# Designing a minibinder against a 3-keto-disaccharide hydrolase domain-containing protein from Verrucomicrobiota

Target: MLVGRNGKDWSTNPAKSGSWLRTEKQYGDFILELDYAINGGGNSGIFIRSALEKNPAFTGHEMQILADYGRQPTKGSAGSLYDVIAATKNMSKPAGEWNHVRIVTHGRRIEVWWNGEKTIDYETDRLTQGYLGLQNHDSKSAVKFRNIRITEQ

Starting minibinder: QPPAFVLPIKGSPNVEFELELTHTPEGALRLTIRVRDGDEEREYVFDEDDEDKDEDVIEEPNYRIVVRRER

Structure prediction before any mutation:
């Protein structure tokens, strides 16, 4: 799988916790597909259309990544658009196992398929263009990503 | 709030990348990139607090990785 096929450079930023790895370019309408695996007790996330200023979870959106297999969804749990809308169902795998995510944006509409089930369908009033990012929340979190593919629409 | 990381990755369709985000014992962000290119596998580790460089470049025939540290 390729990451960044349409070709902006990625970089890292000095951070102690809550840091994110972002695309160099901004995206408007897109399809993002990836796999993730997170450790027990880990906290990570996918930032969607986020700005560099202020908190990226709130300028754009954050799809939450947690090891909460088997729990009822909330606005702060895995698969949510953090603090906005819970996934309709917790489709996560147990900690350490790979999950598949497909995120589709079109205008203000954000749709998420999580391990094959559509769990988010939301109309945002936040930014409709911005960076995509991958978060590692703190020193106890270890998150892996693979098969990352971004297709602009 | 948290600093952004920018990671330029280009590769041929058959090159596979796995990224891992962790922290060093000192609390700095660590990015590990594992690359599978056919039968070859390679691992690259980048720490955010590497004070000697703002940028790392890995250039291979089938892929290119650039890691920039936003200061």
């Amino acid at each position: 799988m390729l990451v960044g096929r349409n070709g902006k450079d990625w970089s890292t930023n000095p951070a102690k916790s809550g840091s994110w790895l972002r695309t160099e370019k901004q995206y408007g309408d897109f399809i993002l597909e990836l796999d993730y695996a997170i450790n027990g007790g880990g906290n990570s996330g996918i930032f969607i259309r986020s700005a560099l200023e202020k908190n990226p979870a709130f300028t754009g959106h954050e799809m939450q990544i947690l090891a909460d297999y088997g729990r009822q969804p909330t606005k702060g749990s895995a698969g949510s658009l953090y603090d906005v809308i819970a996934a309709t169902k917790n489709m996560s795998k147990p900690a350490g196992e790979w999950n598949h995510v497909r995120i589709v944006t079109h205008g203000r509409r954000i749709e998420v398929w999580w391990n094959g089930e559509k769990t988010i369908d939301y109309e945002t009033d936040r930014l409709t263009q911005g960076y995509l990012g991958l978060q590692n929340h703190d020193s106890k979190s270890a998150v892996k990503f693979r098969n990352i593919r971004i297709t602009e629409q | 709030q948290p600093p952004a990381f920018v990671l330029p990755i280009k590769g041929s369709p058959n090159v596979e990348f796995e990224l891992e985000l962790t922290h060093t014992p000192e609390g700095a962000l660590r990015l590990t990139i594992r690359v599978r290119d056919g039968d070859e596998e390679r691992e690259y580790v980048f720490d955010e607090d590497d004070e000697d460089k703002d940028e790392d470049v890995i250039e291979e025939p089938n892929y290119r990785i650039v890691v920039r540290r936003e200061r």

The structures and binding effects described here were computed, and only experiments could confirm them.

## Around the target's Asn136

The first mutant was P2M+H23R+E70N. Binder Pro2 had grazed target Trp20, His23 had hydrogen-bonded to target Asn136 and Asp138, and Glu70 had formed a salt bridge with target Arg22. The predicted effect was positive, and this became the working design. In a shifted pose, Arg23 bonded to both side chain and backbone of target Asn136 and lay against Asp138 and Ser139. Met2 found no lasting partner and Asn70 gave up the salt bridge, so arginine's reach and hydrogen-bond donors offer a plausible, though unisolated, explanation.

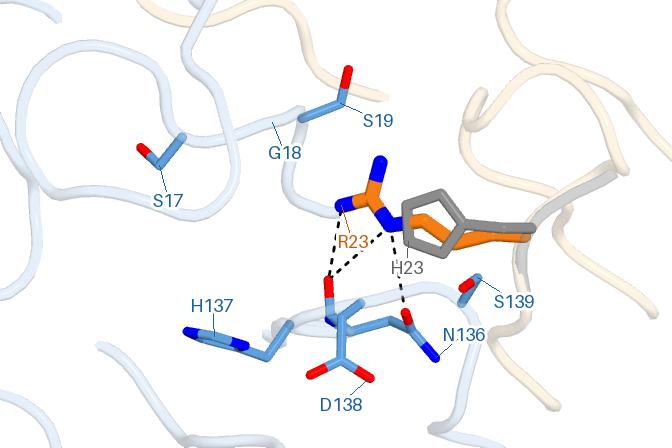
H23R near target Asn136, Asp138 and Ser139, with the old side chain gray, the new one orange and target residues blue. These views use one predicted model apiece and draw its polar contacts as dashes; the text counts only contacts that most of the models share.

Next came P3L+L21Y. Binder Pro3 had no regular partner, while Leu21, on the second strand, nestled among the target's Leu21, Leu134 and Val143. The predicted effect was strongly negative, and the complex could not be modelled reliably. Tyrosine may have been too bulky and polar for that hydrophobic pocket.

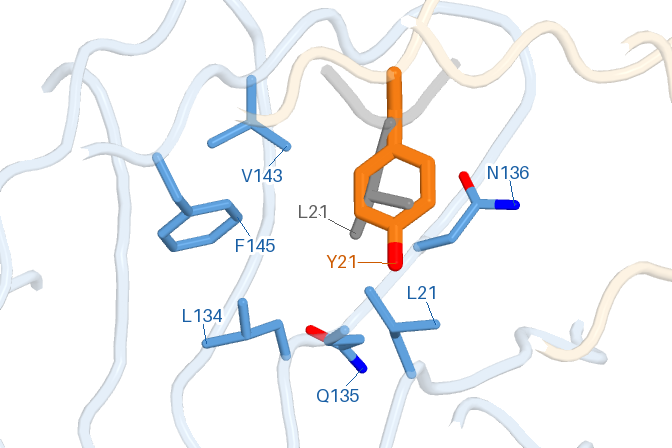
L21Y beside target Leu21, Leu134 and Val143.

T22H+L31F changed binder Thr22, which rested on target Ala142, and third-strand Leu31, which touched target Leu21. This too had a large negative predicted effect. His22 still met Ala142, but Phe31 lost its contact, the pose moved, and binder Arg23 lost a hydrogen bond to target Asn136. Either larger ring could have disturbed the fit.

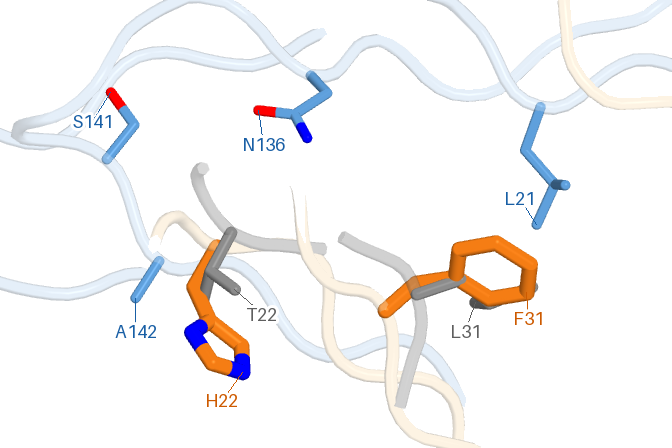
T22H+L31F with target Leu21 and Ala142.

Q1E+F5H+L21I+R23A altered the binder's free Gln1, its Phe5 against target Leu21, its pocket-filling Leu21, and its Arg23 at target Asn136. The prediction was strongly negative. Glu1 gained a salt bridge to target Arg149, but His5 disengaged, Ile21 touched target Phe145 while losing Leu134, and Ala23 reached only target Ser139. Losing arginine's hydrogen bonds probably contributed.

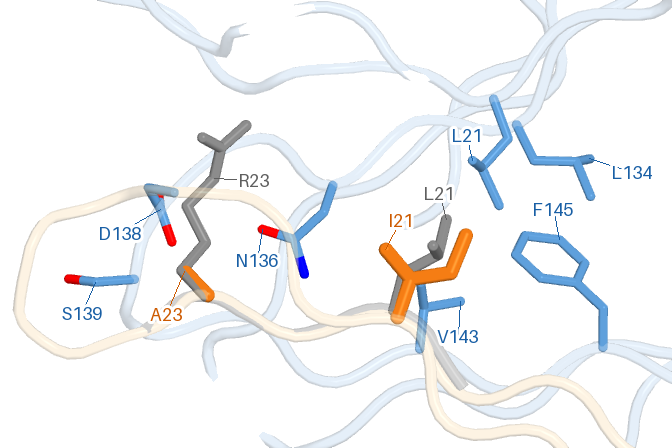
L21I+R23A among target Leu134, Asn136, Ser139 and Val143.

## The second strand and its surroundings

In P3E+I9L+E20S+E48D, binder Pro3 and Ile9 had been unengaged, Glu20 had lain against target Lys144, and Glu48 had hydrogen-bonded to target Ser19. A large negative effect was predicted. Glu3 paired with target Arg22, Asp48 kept the Ser19 bond, and Leu9 stayed free. However, Ser20 scarcely reached Lys144, and the shifted pose separated binder Phe5 from target Leu21. Those losses may have outweighed the new salt bridge.

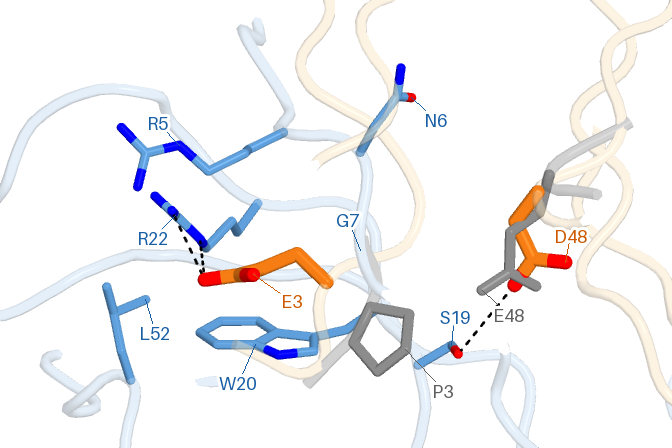
P3E+E48D near target Ser19, Trp20 and Arg22.

M2D+L19M+E20T replaced the binder's idle Met2, its Leu19, whose backbone paired with target Phe145, and its Glu20 beside target Lys144. The predicted effect was essentially neutral, so the working design stayed. Asp2 brushed target Lys25, Met19 kept the pairing and reached target Ile148, and Thr20 still met Lys144. An acid at position 20 therefore seemed dispensable, at least in this combination.

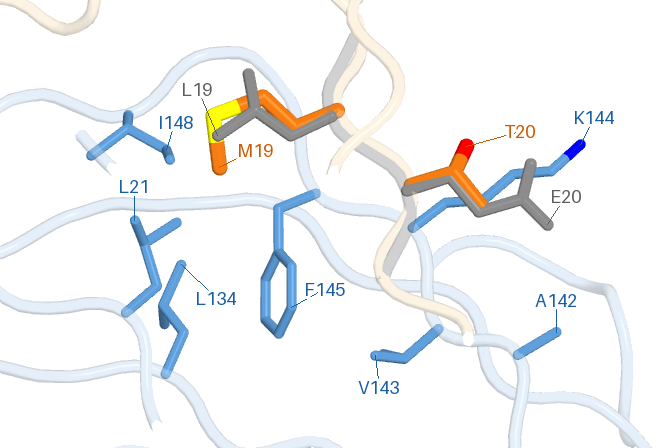
L19M+E20T alongside target Lys144, Phe145 and Ile148.

P3V+E20R+R23A+E48F involved the binder's free Pro3, along with Glu20, Arg23 and Glu48, which contacted target Lys144, Asn136 and Ser19 respectively. Its predicted effect was heavily negative. Val3 grazed target Met1, Phe48 traded its hydrogen bond for contact with target Gly4, and Ala23 again lost Asn136. Arg20 put a positive charge against target Lys144, whose salt bridge with binder Glu18 disappeared. Repulsion and lost hydrogen bonds could both have mattered.

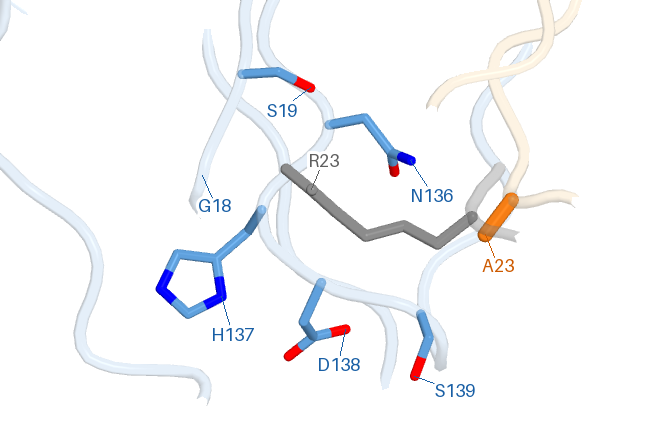
R23A facing target Asn136, Asp138 and Ser139.

With F5K+L19E+L21E, charges replaced binder Phe5 on target Leu21, Leu19 beside target Phe145, and Leu21 in the pocket. The computed effect was sharply negative, with no trustworthy binding mode. Burying charges against a hydrophobic surface costs them their water, a likely problem here.

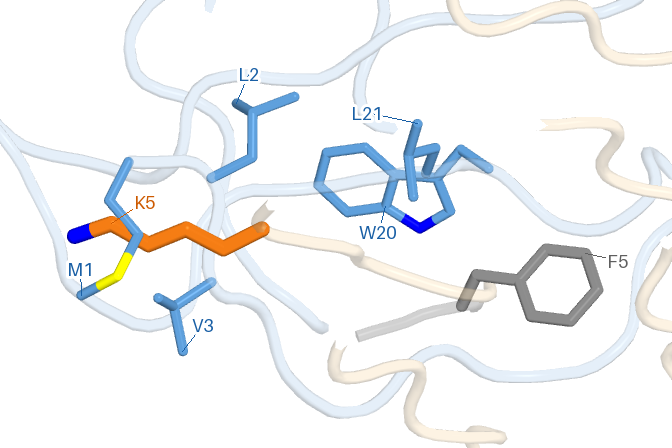
F5K, superimposed on the earlier design's pose, near target Trp20 and Leu21.

P3A+E18S+L21F+R23K changed the binder's unengaged Pro3, Glu18 against target Trp98 and Lys144, Leu21 in the pocket, and Arg23 at target Asn136. Again the predicted effect was strongly negative and the binder's placement uncertain. Serine could not form a salt bridge, phenylalanine added bulk, and lysine offered fewer donor groups, but no single cause could be identified.

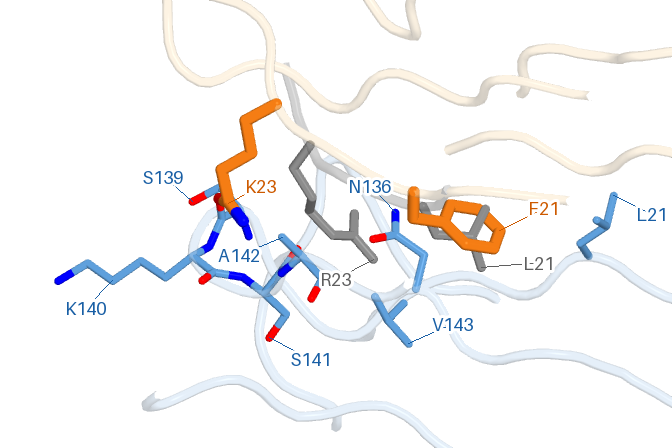
L21F+R23K near target Leu21, Asn136, Ser139 and Val143.

F5M+L21F replaced binder Phe5 and Leu21, both of which touched the target's Leu21. The effect was predicted to be large and negative. Met5 met target Trp10 and paired its backbone with Trp20 and Arg22. Phe21 spread across the pocket to target Gln135 and Phe145, but its backbone bond to Asn136 vanished, as did binder Thr22's contact with target Ala142. The ring may have displaced the strand, making broader contact a poorer fit.

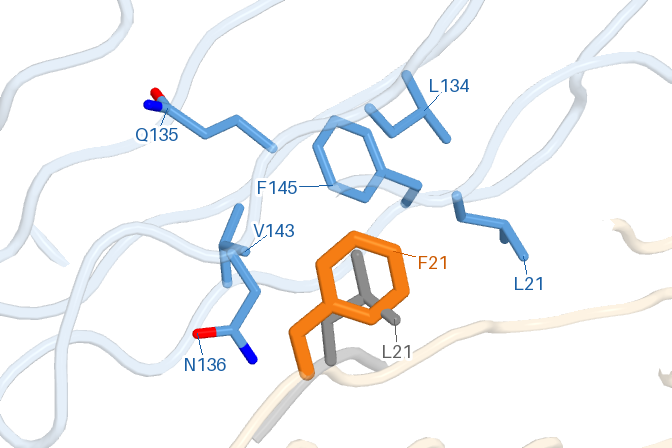
L21F among target Leu134, Gln135, Asn136, Val143 and Phe145.

## The first strand and the target's Trp20

F5L+P8K+E55A+E60R changed binder Phe5, on target Leu21, plus Pro8, Glu55 and Glu60, none of which had a stable partner. The prediction was positive, and the mutant became the working design. As the pose adjusted, Leu5 made backbone hydrogen bonds with target Trp20 and Arg22, and Lys8 formed a salt bridge with target Glu24. Binder Val6 settled against target Arg22 and Glu24, and binder Leu7 paired with the Arg22 backbone. Ala55 and Arg60 remained unengaged. Better strand pairing probably helped, although no mutation was tested alone.

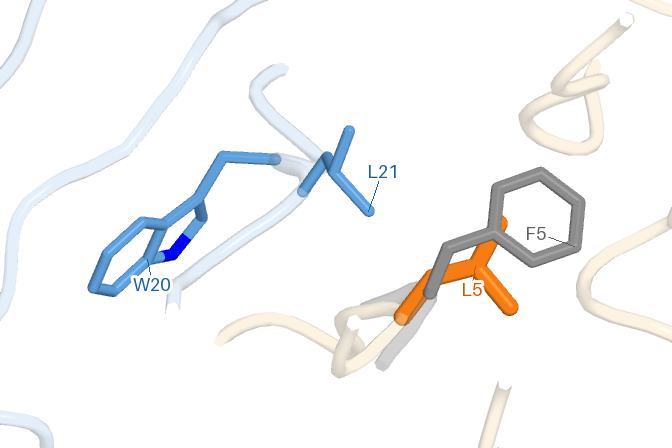
F5L next to target Trp20 and Leu21.

A4G+E51I replaced binder Ala4, which lay against target Trp20, and Glu51, a loop residue with no consistent contact. A positive effect was predicted, and both mutations were carried forward. Gly4 only skimmed target Ser19 and Trp20, and Ile51 stayed free. However, binder Met2 now lay against Ser19 and Trp20 and hydrogen-bonded to the latter. Glycine may have given the N-terminus room or flexibility to settle. Binder Lys8 lost its salt bridge, suggesting that it was not essential.

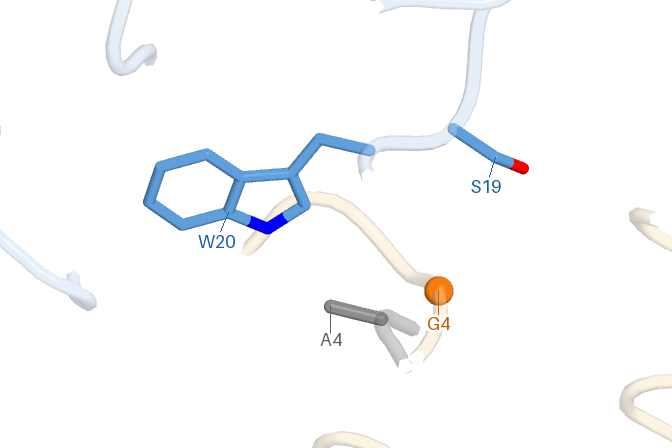
A4G beside target Ser19 and Trp20.

## The target's Ser19–Glu24 stretch and Asn136–Ile148 region

In P3H+L19R+R23Y, binder Pro3 had paired its backbone with target Trp20, Leu19 had contacted target Phe145 and Ile148, and Arg23 had linked target Ser19 and Asn136. The predicted effect was negative. His3 kept its pairing and reached target Pro14, Arg19 retained the old contacts, and Tyr23 still bonded to Ser19 and the Asn136 backbone. It missed the Asn136 side-chain bond and lacked a positive charge near target Asp138, which may explain part of the decline.

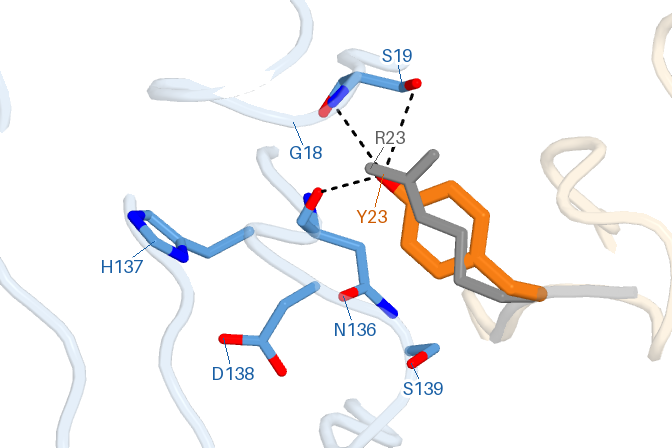
R23Y with target Ser19, Asn136 and Asp138.

V6L+R23E+E48D altered binder Val6 against target Arg22 and Glu24, Arg23 between target Ser19 and Asn136, and Glu48, now only grazing that serine. The predicted effect came out strongly negative. Leu6 kept its partners and Asp48 disengaged. Glu23 bonded to the target's Ser139 backbone but lost Ser19 and Asn136, and probably suffered repulsion from the adjacent Asp138.

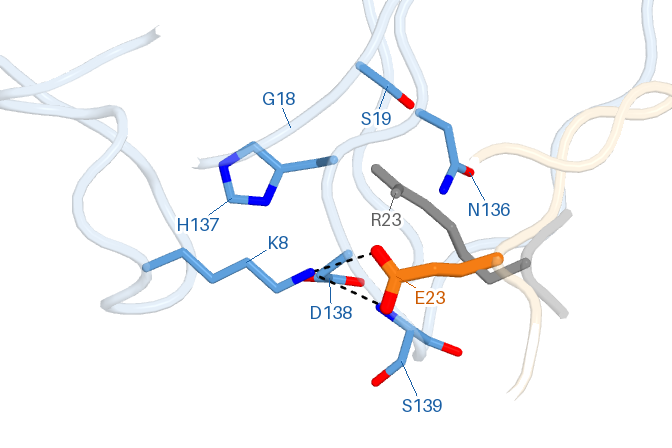
R23E near target Ser19, Asn136, Asp138 and Ser139.

V6Y+L7Q changed binder Val6, on target Arg22 and Glu24, and Leu7, which touched target Leu21 and paired with the Arg22 backbone. Modelling indicated a large negative effect. Neither replacement held a contact, the pose moved, and binder Gln1 and Met2 lost contacts as well. A bulky ring and a polar amide together apparently unseated the first strand.

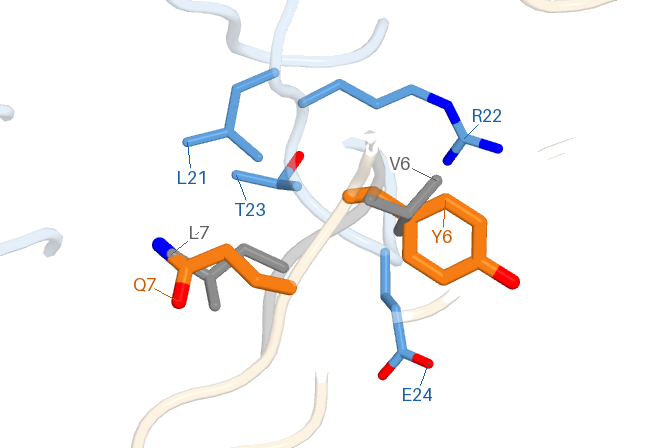
V6Y+L7Q along target Leu21, Arg22 and Glu24.

Q1G+M2Q+L19F+R23E replaced binder Gln1 on target Leu52, Met2 among target Gly18, Ser19, Trp20, Phe47 and Pro56, Leu19 by target Ile148, and Arg23 at target Ser19 and Asn136. The predicted effect was steeply negative. Gly1 hardly reached Leu52, Gln2 retained only Trp20 and Pro56, and Glu23 again lost arginine's hydrogen bonds. Phe19 added side-chain contact with target Phe145, which apparently could not offset those losses.

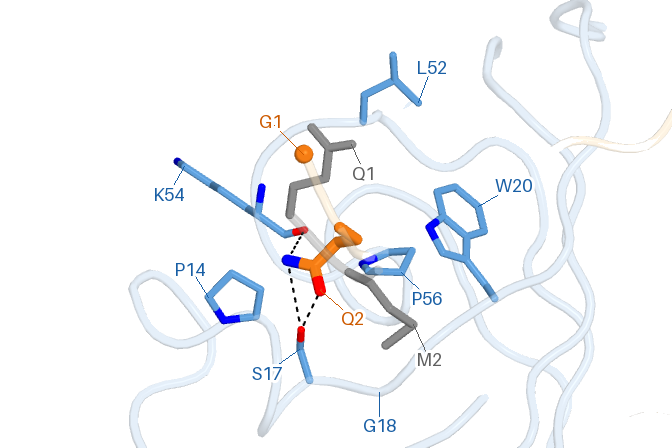
M2Q+Q1G near target Gly18, Trp20, Leu52 and Pro56.

L5Q+E18V+E20L changed binder Leu5, paired with target Trp20 and Arg22, Glu18 against target Trp98 and Arg146, and Glu20 against target Lys144. Here the predicted effect was negative. Gln5 preserved the backbone bonds and Leu20 touched target Ala142 as well as Lys144. Val18, though, barely reached its neighbors, and binder Leu21 lost target Val143. Removing both acids from this basic patch may have loosened the second strand.

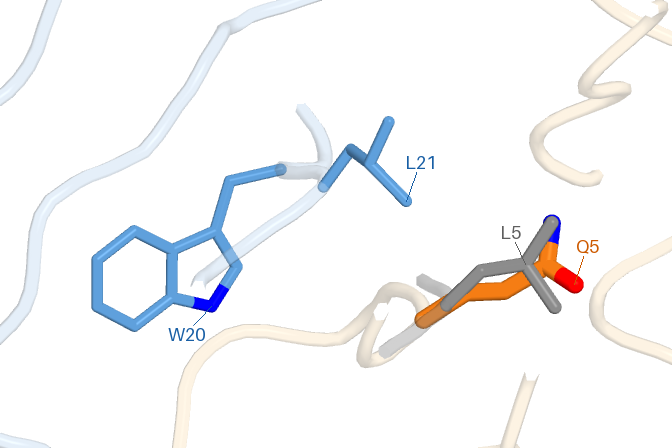
L5Q beside target Trp20 and Leu21.

## The whole interface

The best design was the A4G+E51I mutant, which also carried P2M+H23R+E70N and F5L+P8K+E55A+E60R. Its interface was modelled with confidence, and the predicted effect relative to the start was strongly positive.

Final minibinder: QMPGLVLKIKGSPNVEFELELTRTPEGALRLTIRVRDGDEEREYVFDEDDIDKDADVIERPNYRIVVRRNR

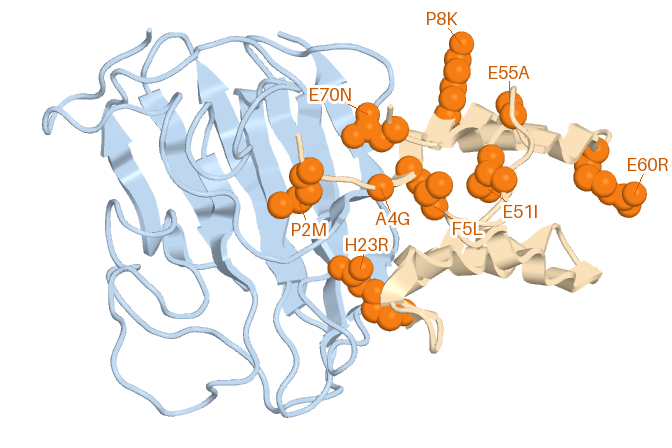
The final complex, with the target pale blue, the binder pale orange and side chains that differ from the start as orange spheres.

The predictions favored a binder that paired backbones with two target segments: binder positions 3, 5 and 7 with target Trp20 and Arg22, and positions 19 and 21 with target Phe145 and Val143. They favored leucine at binder position 21, in the pocket of target Leu21, Leu134 and Val143, and arginine at 23, bonding to target Ser19 and Asn136 beside Asp138. Every mutant that replaced either residue fared worse, though always with other mutations present.

At the N-terminus, the preferred binder had Met2 on the target's Trp20, Phe47 and Pro56 patch, a small Gly4, and aliphatic Leu5, Val6 and Leu7. Binder Glu18 suited the basic surface near target Lys144 and Arg146, while methionine at 19 and threonine at 20 were tolerated together.

The predictions argued against rings or charges at binder position 21, an acid or alanine at 23, and the paired substitutions that put rings at 22 and 31 or a ring and an amide at 6 and 7. An extra salt bridge at the periphery did not rescue mutants that disturbed the central contacts.